# Editing a minibinder against a ribosome hibernation promoting factor

The target was ribosome hibernation promoting factor from Myxococcia.

Target sequence: MNIAITFRQMETTEAVKSYATEKVAKIQKFLRQPMKAQVTLSVQKTLHFAEVEVHSGSEHFHAHEQSEDMYASIDRVIDKLERQVRETKSAERSSRKGADRASQHLLPDVED

Starting binder: SEVEQVKREFRERAASIKASGVSPELRAAIERMEAAVDAGDESTEFLEALARRLGSEREKRLFKRLAHVYKYLRKARRAAQ

The two are predicted to dock like this:
Amino acid sequence: MNIAITFRQMETTEAVKSYATEKVAKIQKFLRQPMKAQVTLSVQKTLHFAEVEVHSGSEHFHAHEQSEDMYASIDRVIDKLERQVRETKSAERSSRKGADRASQHLLPDVED
Amino acid sequence: SEVEQVKREFRERAASIKASGVSPELRAAIERMEAAVDAGDESTEFLEALARRLGSEREKRLFKRLAHVYKYLRKARRAAQ
Repeated sequence: MNIAITFRQMETTEAVKSYATEKVAKIQKFLRQPMKAQVTLSVQKTLHFAEVEVHSGSEHFHAHEQSEDMYASIDRVIDKLERQVRETKSAERSSRKGADRASQHLLPDVED
Repeated sequence: SEVEQVKREFRERAASIKASGVSPELRAAIERMEAAVDAGDESTEFLEALARRLGSEREKRLFKRLAHVYKYLRKARRAAQ
């Protein structure tokens, strides 16, 4: 697992860096292979931006969020990434079940 | 120093949260952390008990963000020793 935090157009704060690192690290639980994450944090006027790119094996996820508070932006972008990862895994499972039903409808139930 | 910068960040964030309109439970929880910071108390065991008292997910999020700064202050103090 590799997590890189970049601050653009803002001063580095170690508390925020620590927070982002901890929150991004939790994404690893949903990935089979070690992830590489790049986090970019920035401020423009009153808006705080958080952008995260995650690579794990052949999988790639990307999200960004913004709000008036950097901690809130980090929370939102991580929630968004978690949803993307979960939706990808759910879609893979649904596609397999759909194919099974189409090709195995003569076998009324194999999940028992 | 980093310790004084983190203390300032903690106090500013705590004040901002309290000013935003919070339950008595969240206000008391924040004030307990403030007292610990002022006393130089570095314990963290009380944080879970305070979080359990909070009734809304919004307030739990506000608390956890502030508690992160509190825990980071502890790390900064230990690194300065």

Nothing was measured in a laboratory; every structure and outcome was computed.

## 1. Mutant R65K

R65K replaced Arg65, in the binder's fourth helix, with another cation. The starting design, which served as the first template (the best design so far), had no reliable pose from which to read contacts. The mutant was predicted to grip the target more loosely. It also lacked a defined pose, leaving the loss unexplained.

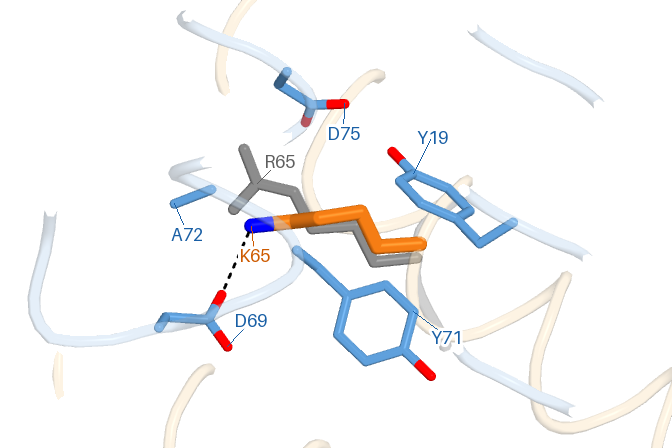
R65K near target Tyr19, Asp69, Tyr71 and Asp75, with the old side chain gray, the new one orange and target residues blue. The close-ups each come from a single predicted structure, whose polar contacts are dashed; the discussion ignores those that don't recur across predictions.

## 2. Mutant E9F/H68Y

E9F/H68Y put aromatic rings in place of Glu9 in the binder's first helix and His68 in its fourth, neither of which had assignable partners. The pair gave an inferior predicted binder. Its placement remained uncertain, and neither edit could be blamed individually.

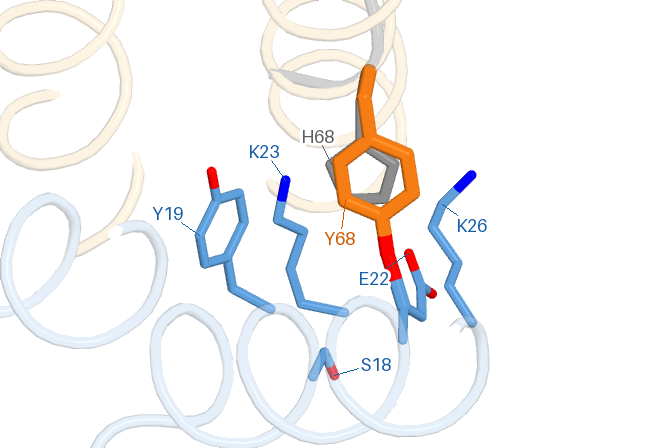
H68Y near target Ser18, Tyr19, Glu22 and Lys23.

## 3. Mutant E9M/Y72S

E9M/Y72S made binder Glu9 nonpolar and removed the ring of Tyr72 in the fourth helix, both still without known contacts. The edits rendered the binder less sticky in the prediction. No dependable pose emerged to show why.

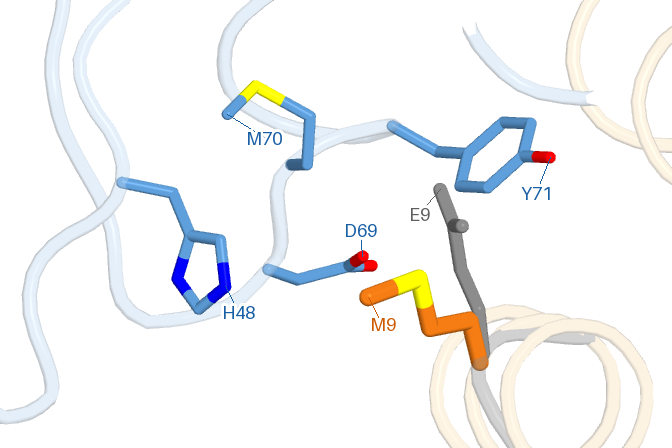
E9M near target His48, Asp69, Met70 and Tyr71.

## 4. Mutant R65I/Y72F

R65I/Y72F removed the charge of binder Arg65 and the hydroxyl of Tyr72, whose partners were likewise unknown. Relative to the template, the mutant was expected to bind about the same and was set aside. A tie between two designs without settled poses revealed little about either position.

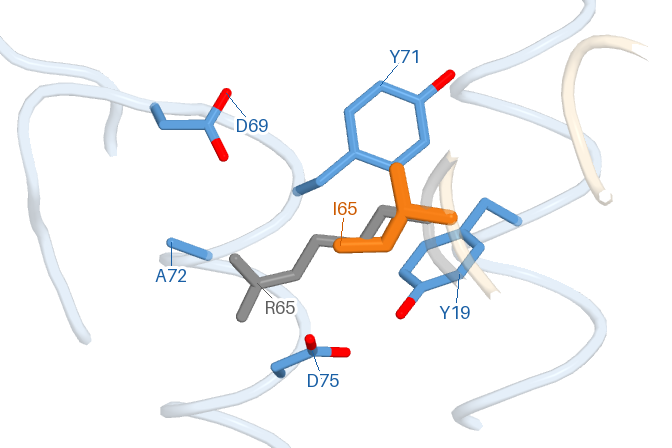
R65I near target Tyr19, Asp69, Tyr71 and Asp75.

## 5. Mutant R13A/A19R

R13A/A19R effectively moved an arginine along the binder's first helix, where no contacts had been established. With these edits, the binder was predicted to grip more tightly, and it became the template.

A well-defined pose appeared, in which binder Ala13 grazed target Asp69 and binder Arg19 formed a salt bridge with target Glu68. The new charge pair may have anchored the helix, or the smaller alanine may have let it approach the acidic loop.

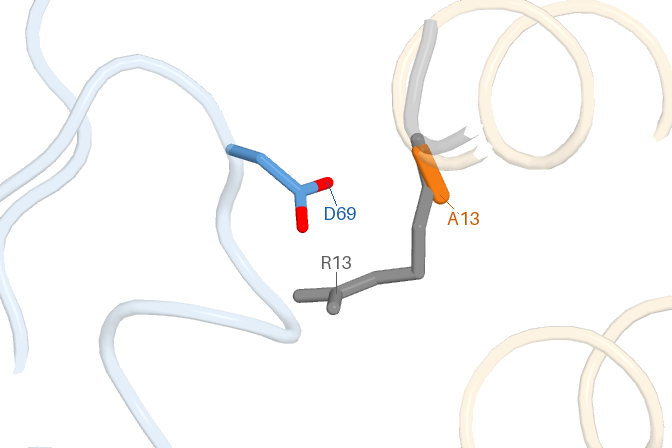
R13A beside target Asp69.

## 6. Mutant A13K/R61H

A13K/R61H changed binder Ala13, lightly touching target Asp69, and Arg61 in the fourth helix, salt-bridged to target Asp79. The mutant proved a far inferior binder in the model, and the pose was lost. Histidine, shorter and mostly neutral, probably could not sustain the bridge, although lysine might also have crowded the loop.

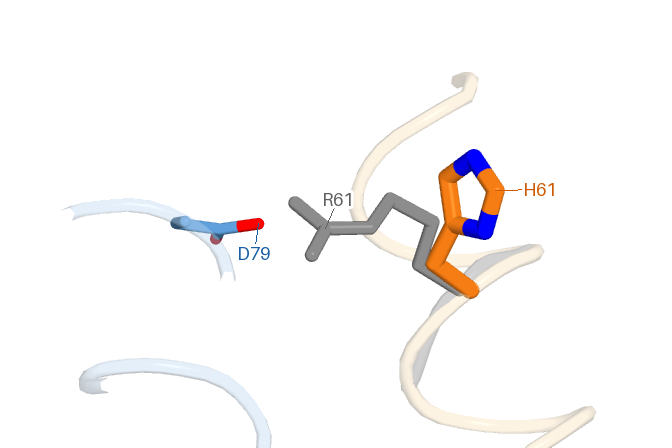
R61H beside target Asp79.

## 7. Mutant S16G/R65K

S16G/R65K altered binder Ser16, which rested on target Asp69, and revisited Arg65. That arginine now lay against target Tyr19, Tyr71, Ala72 and Asp75, forming salt bridges with Asp69 and Asp75. The edits made the binder much less sticky by prediction, with no reliable pose.

Lysine kept the charge but lacked the broad, flat guanidinium group suited to spanning two carboxylates. Glycine could also have loosened the first helix, so the cause remained uncertain.

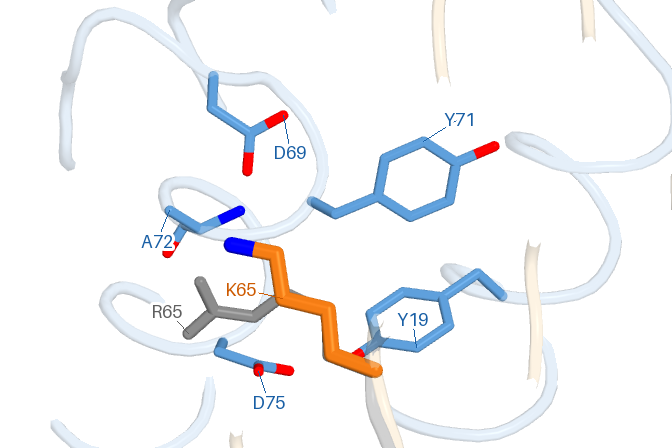
R65K among target Tyr19, Asp69, Tyr71, Ala72 and Asp75.

## 8. Mutant K64E

K64E reversed the charge of Lys64, a residue in the binder's fourth helix with no persistent target contact. The mutant was expected to bind worse than the template, and its placement became uncertain. Direct contacts did not explain this, though added negative charge may have been unwelcome facing an acidic surface.

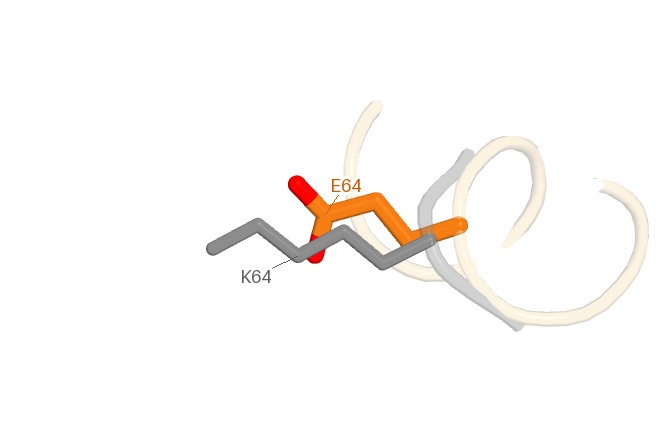
K64E, with no target residue close enough to be drawn.

## 9. Mutant V69K

V69K introduced a charge at Val69 in the binder's fourth helix, which lay against target Tyr71. The predicted grip became far looser, and no defined pose survived. A compact hydrocarbon side chain had suited the aromatic ring, whereas lysine probably brought a charge that was costly to bury.

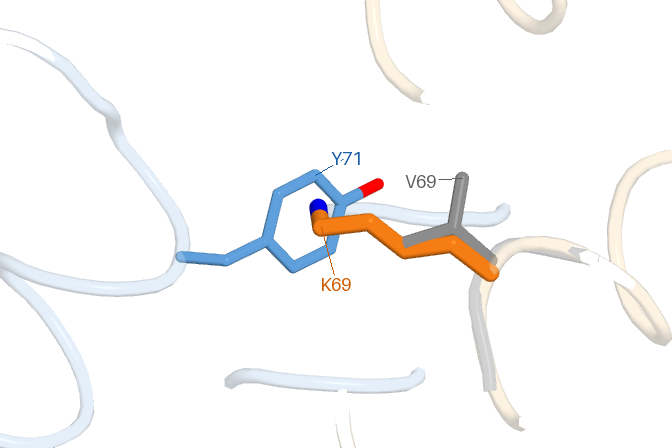
V69K beside target Tyr71.

## 10. Mutant R19Y/Y72K

R19Y/Y72K replaced binder Arg19, the partner of target Glu68, and binder Tyr72, which covered target Glu14 and Ala15. The result was a far inferior computed binder that could not be placed reliably. Losing either the salt bridge or the ring's broad contact could have been responsible.

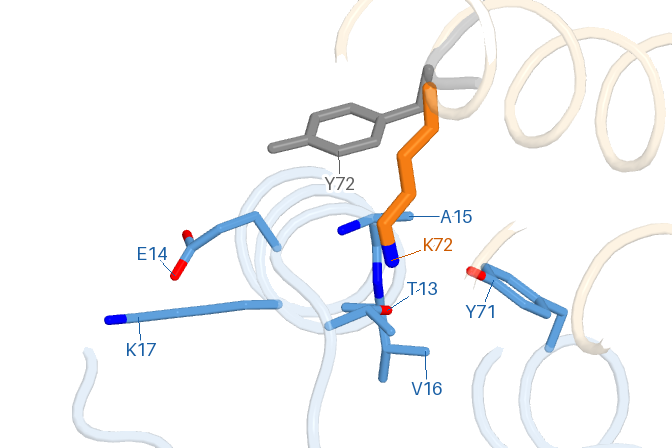
Y72K near target Thr13, Glu14, Ala15 and Tyr71.

## 11. Mutant K7R

K7R exchanged one cation for another at Lys7, which sat in the binder's first helix without a lasting target contact. The edit rendered the binder far stickier in the prediction, and the mutant became the template.

Arg7 made no lasting contact either. Elsewhere, however, binder Glu2 settled against target Thr13, and binder Tyr72 gained a hydrogen bond to target Ser18. The effect seemed indirect, perhaps through steadier seating of the helices.

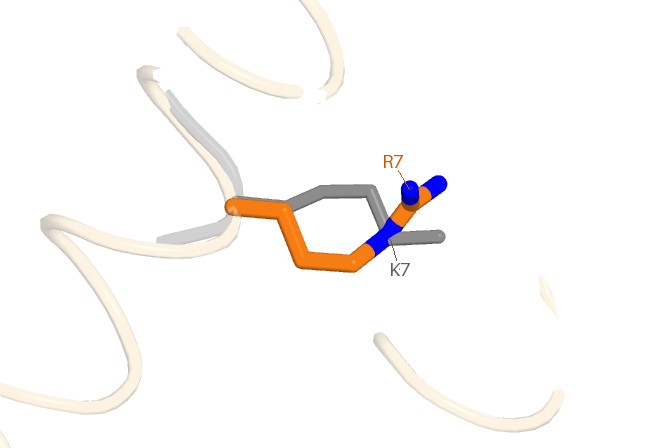
K7R, with no target residue near enough to be shown.

## 12. Mutant E2V/R61E

E2V/R61E changed binder Glu2, which touched target Thr13 and hydrogen-bonded to the backbone of Glu14. It also reversed the charge of binder Arg61, paired with target Asp79 but close to the like-charged Lys23. The mutant was expected to bind far worse than the template, and the pose was lost.

Valine could not accept the hydrogen bond, and Glu61 would likely repel Asp79. Any relief near Lys23 was apparently insufficient.

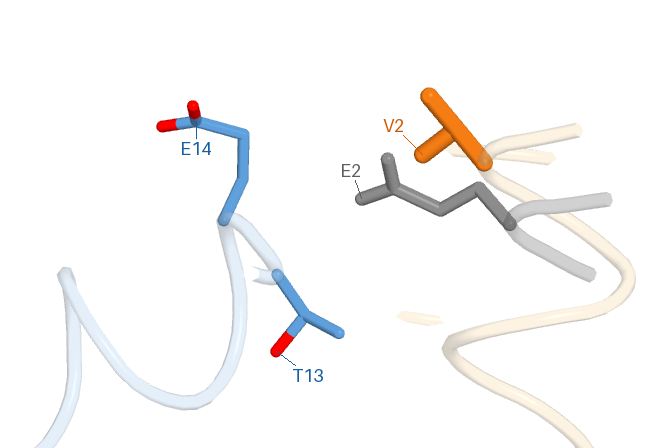
E2V beside target Thr13 and Glu14.

## 13. Mutant Q5S

Q5S shortened Gln5 in the binder's first helix, which lay against target Glu11 and Thr13 and hydrogen-bonded to the Glu11 backbone. The binder was predicted to grip more tightly, and the edit was kept.

Ser5 hydrogen-bonded to Glu11 but gave up the glutamine's packing. Less bulk may have let the helix sit more comfortably against this target loop.

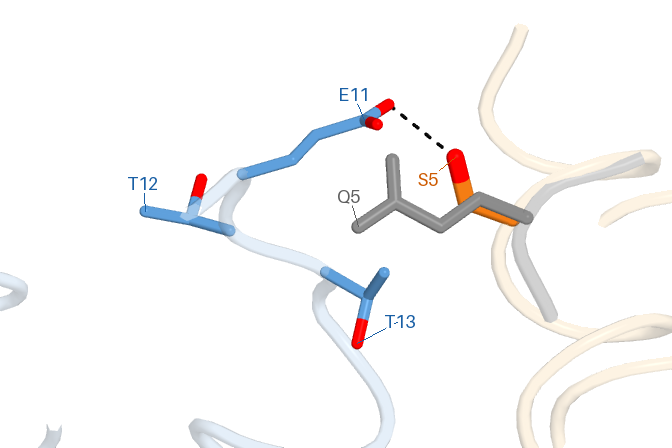
Q5S beside target Glu11, Thr12 and Thr13.

## 14. Mutant E9Q/V69L

E9Q/V69L altered two binder residues that met target Tyr71. Glu9 packed against and hydrogen-bonded to both Thr13 and Tyr71, while Val69 touched the tyrosine. The mutant proved a far inferior predicted binder, without a settled pose.

Glutamine's neutral amide would accept hydrogen bonds from the two hydroxyls less strongly than a carboxylate, and leucine's different branching might have fitted poorly. The two effects could not be separated.

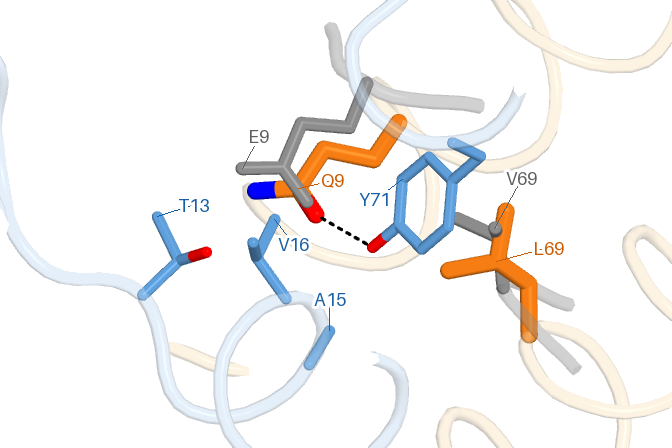
E9Q/V69L near target Thr13, Ala15, Val16 and Tyr71.

## 15. Mutant S5G/V69I

S5G/V69I removed the side chain of binder Ser5, hydrogen-bonded to target Glu11, and enlarged binder Val69 beside target Tyr71. The edits made the binder stickier in the model, and both were carried forward.

Gly5 merely brushed target Thr13, so the serine's hydrogen bond appeared dispensable. Ile69 still lay against Tyr71, retaining valine's branching with one more carbon. Either extra room at the loop or fuller packing on the ring could have helped.

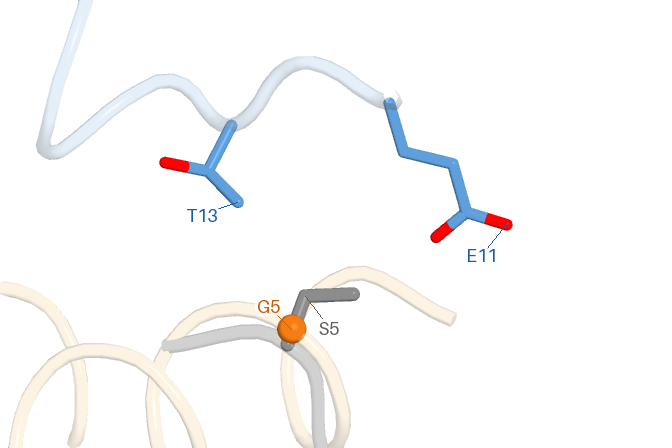
S5G near target Glu11 and Thr13.

## 16. Mutant E2V

E2V alone replaced binder Glu2, which rested on target Thr13 and Glu14 and hydrogen-bonded to the Glu14 backbone. Relative to the template, the mutant was expected to bind far worse, and no reliable pose remained.

This edit could therefore have sufficed for the loss in mutant 12. The carboxylate probably capped an exposed backbone amide at the start of the target helix, which valine could not do.

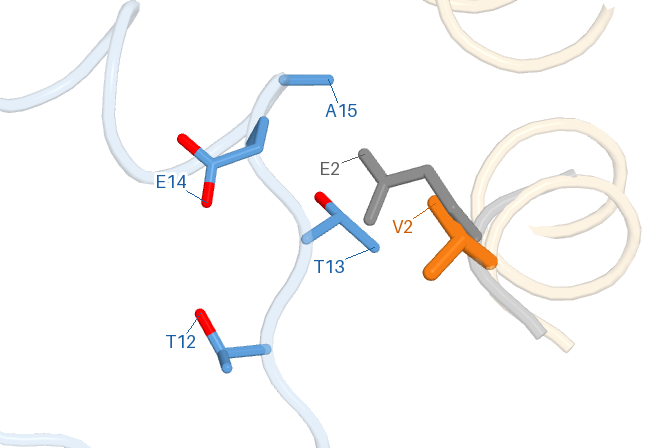
E2V near target Thr12, Thr13, Glu14 and Ala15.

## What the predictions favored

The best design was mutant 15, carrying Q5G/K7R/R13A/A19R/V69I. It had a well-defined modelled interface and was predicted to bind far better than the starting design.

Final binder: SEVEGVRREFREAAASIKRSGVSPELRAAIERMEAAVDAGDESTEFLEALARRLGSEREKRLFKRLAHIYKYLRKARRAAQ

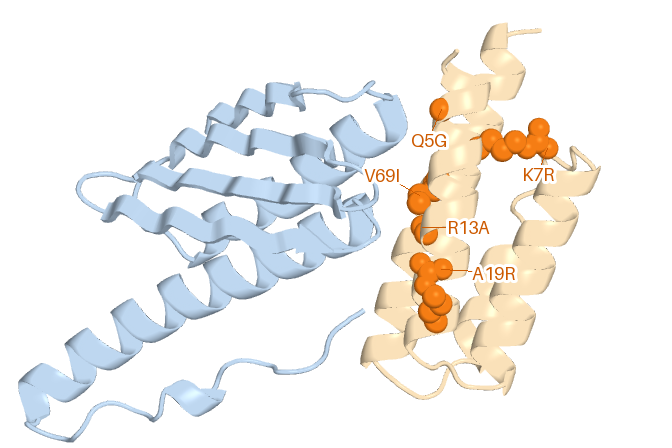
The final complex, with the target pale blue, the binder pale orange and side chains differing from the start as orange spheres.

Along the binder's first helix, the predictions favored hydrogen-bond acceptors and limited bulk near the target's Glu11–Thr13 loop. Binder Glu2 met the target's Glu14 backbone, binder Glu9 engaged target Thr13 and Tyr71, and position 5 did best when small. Binder Val6 lay against target Thr13 and Ala15. Arginine was preferred to lysine at binder position 7, despite making no steady contact.

The target's acidic residues were matched by binder arginines: Arg8 with Glu11, Arg19 with Glu68, Arg61 with Asp79, and Arg65 with Asp69 and Asp75. Beside target Asp69, the favored design carried the small Ala13 and Ser16. In the binder's fourth helix, branched, nonpolar Ile69 met target Tyr71, while the rings of His68 and Tyr72 covered the target helix from Glu14 to Tyr19 and added hydrogen bonds.

The clearest changes to avoid, each tested alone, were valine at binder position 2, lysine at 69, glutamate at 64 and lysine at 65. Paired edits also argued, less directly, for preserving binder Glu9, Arg19, Arg61 and Tyr72.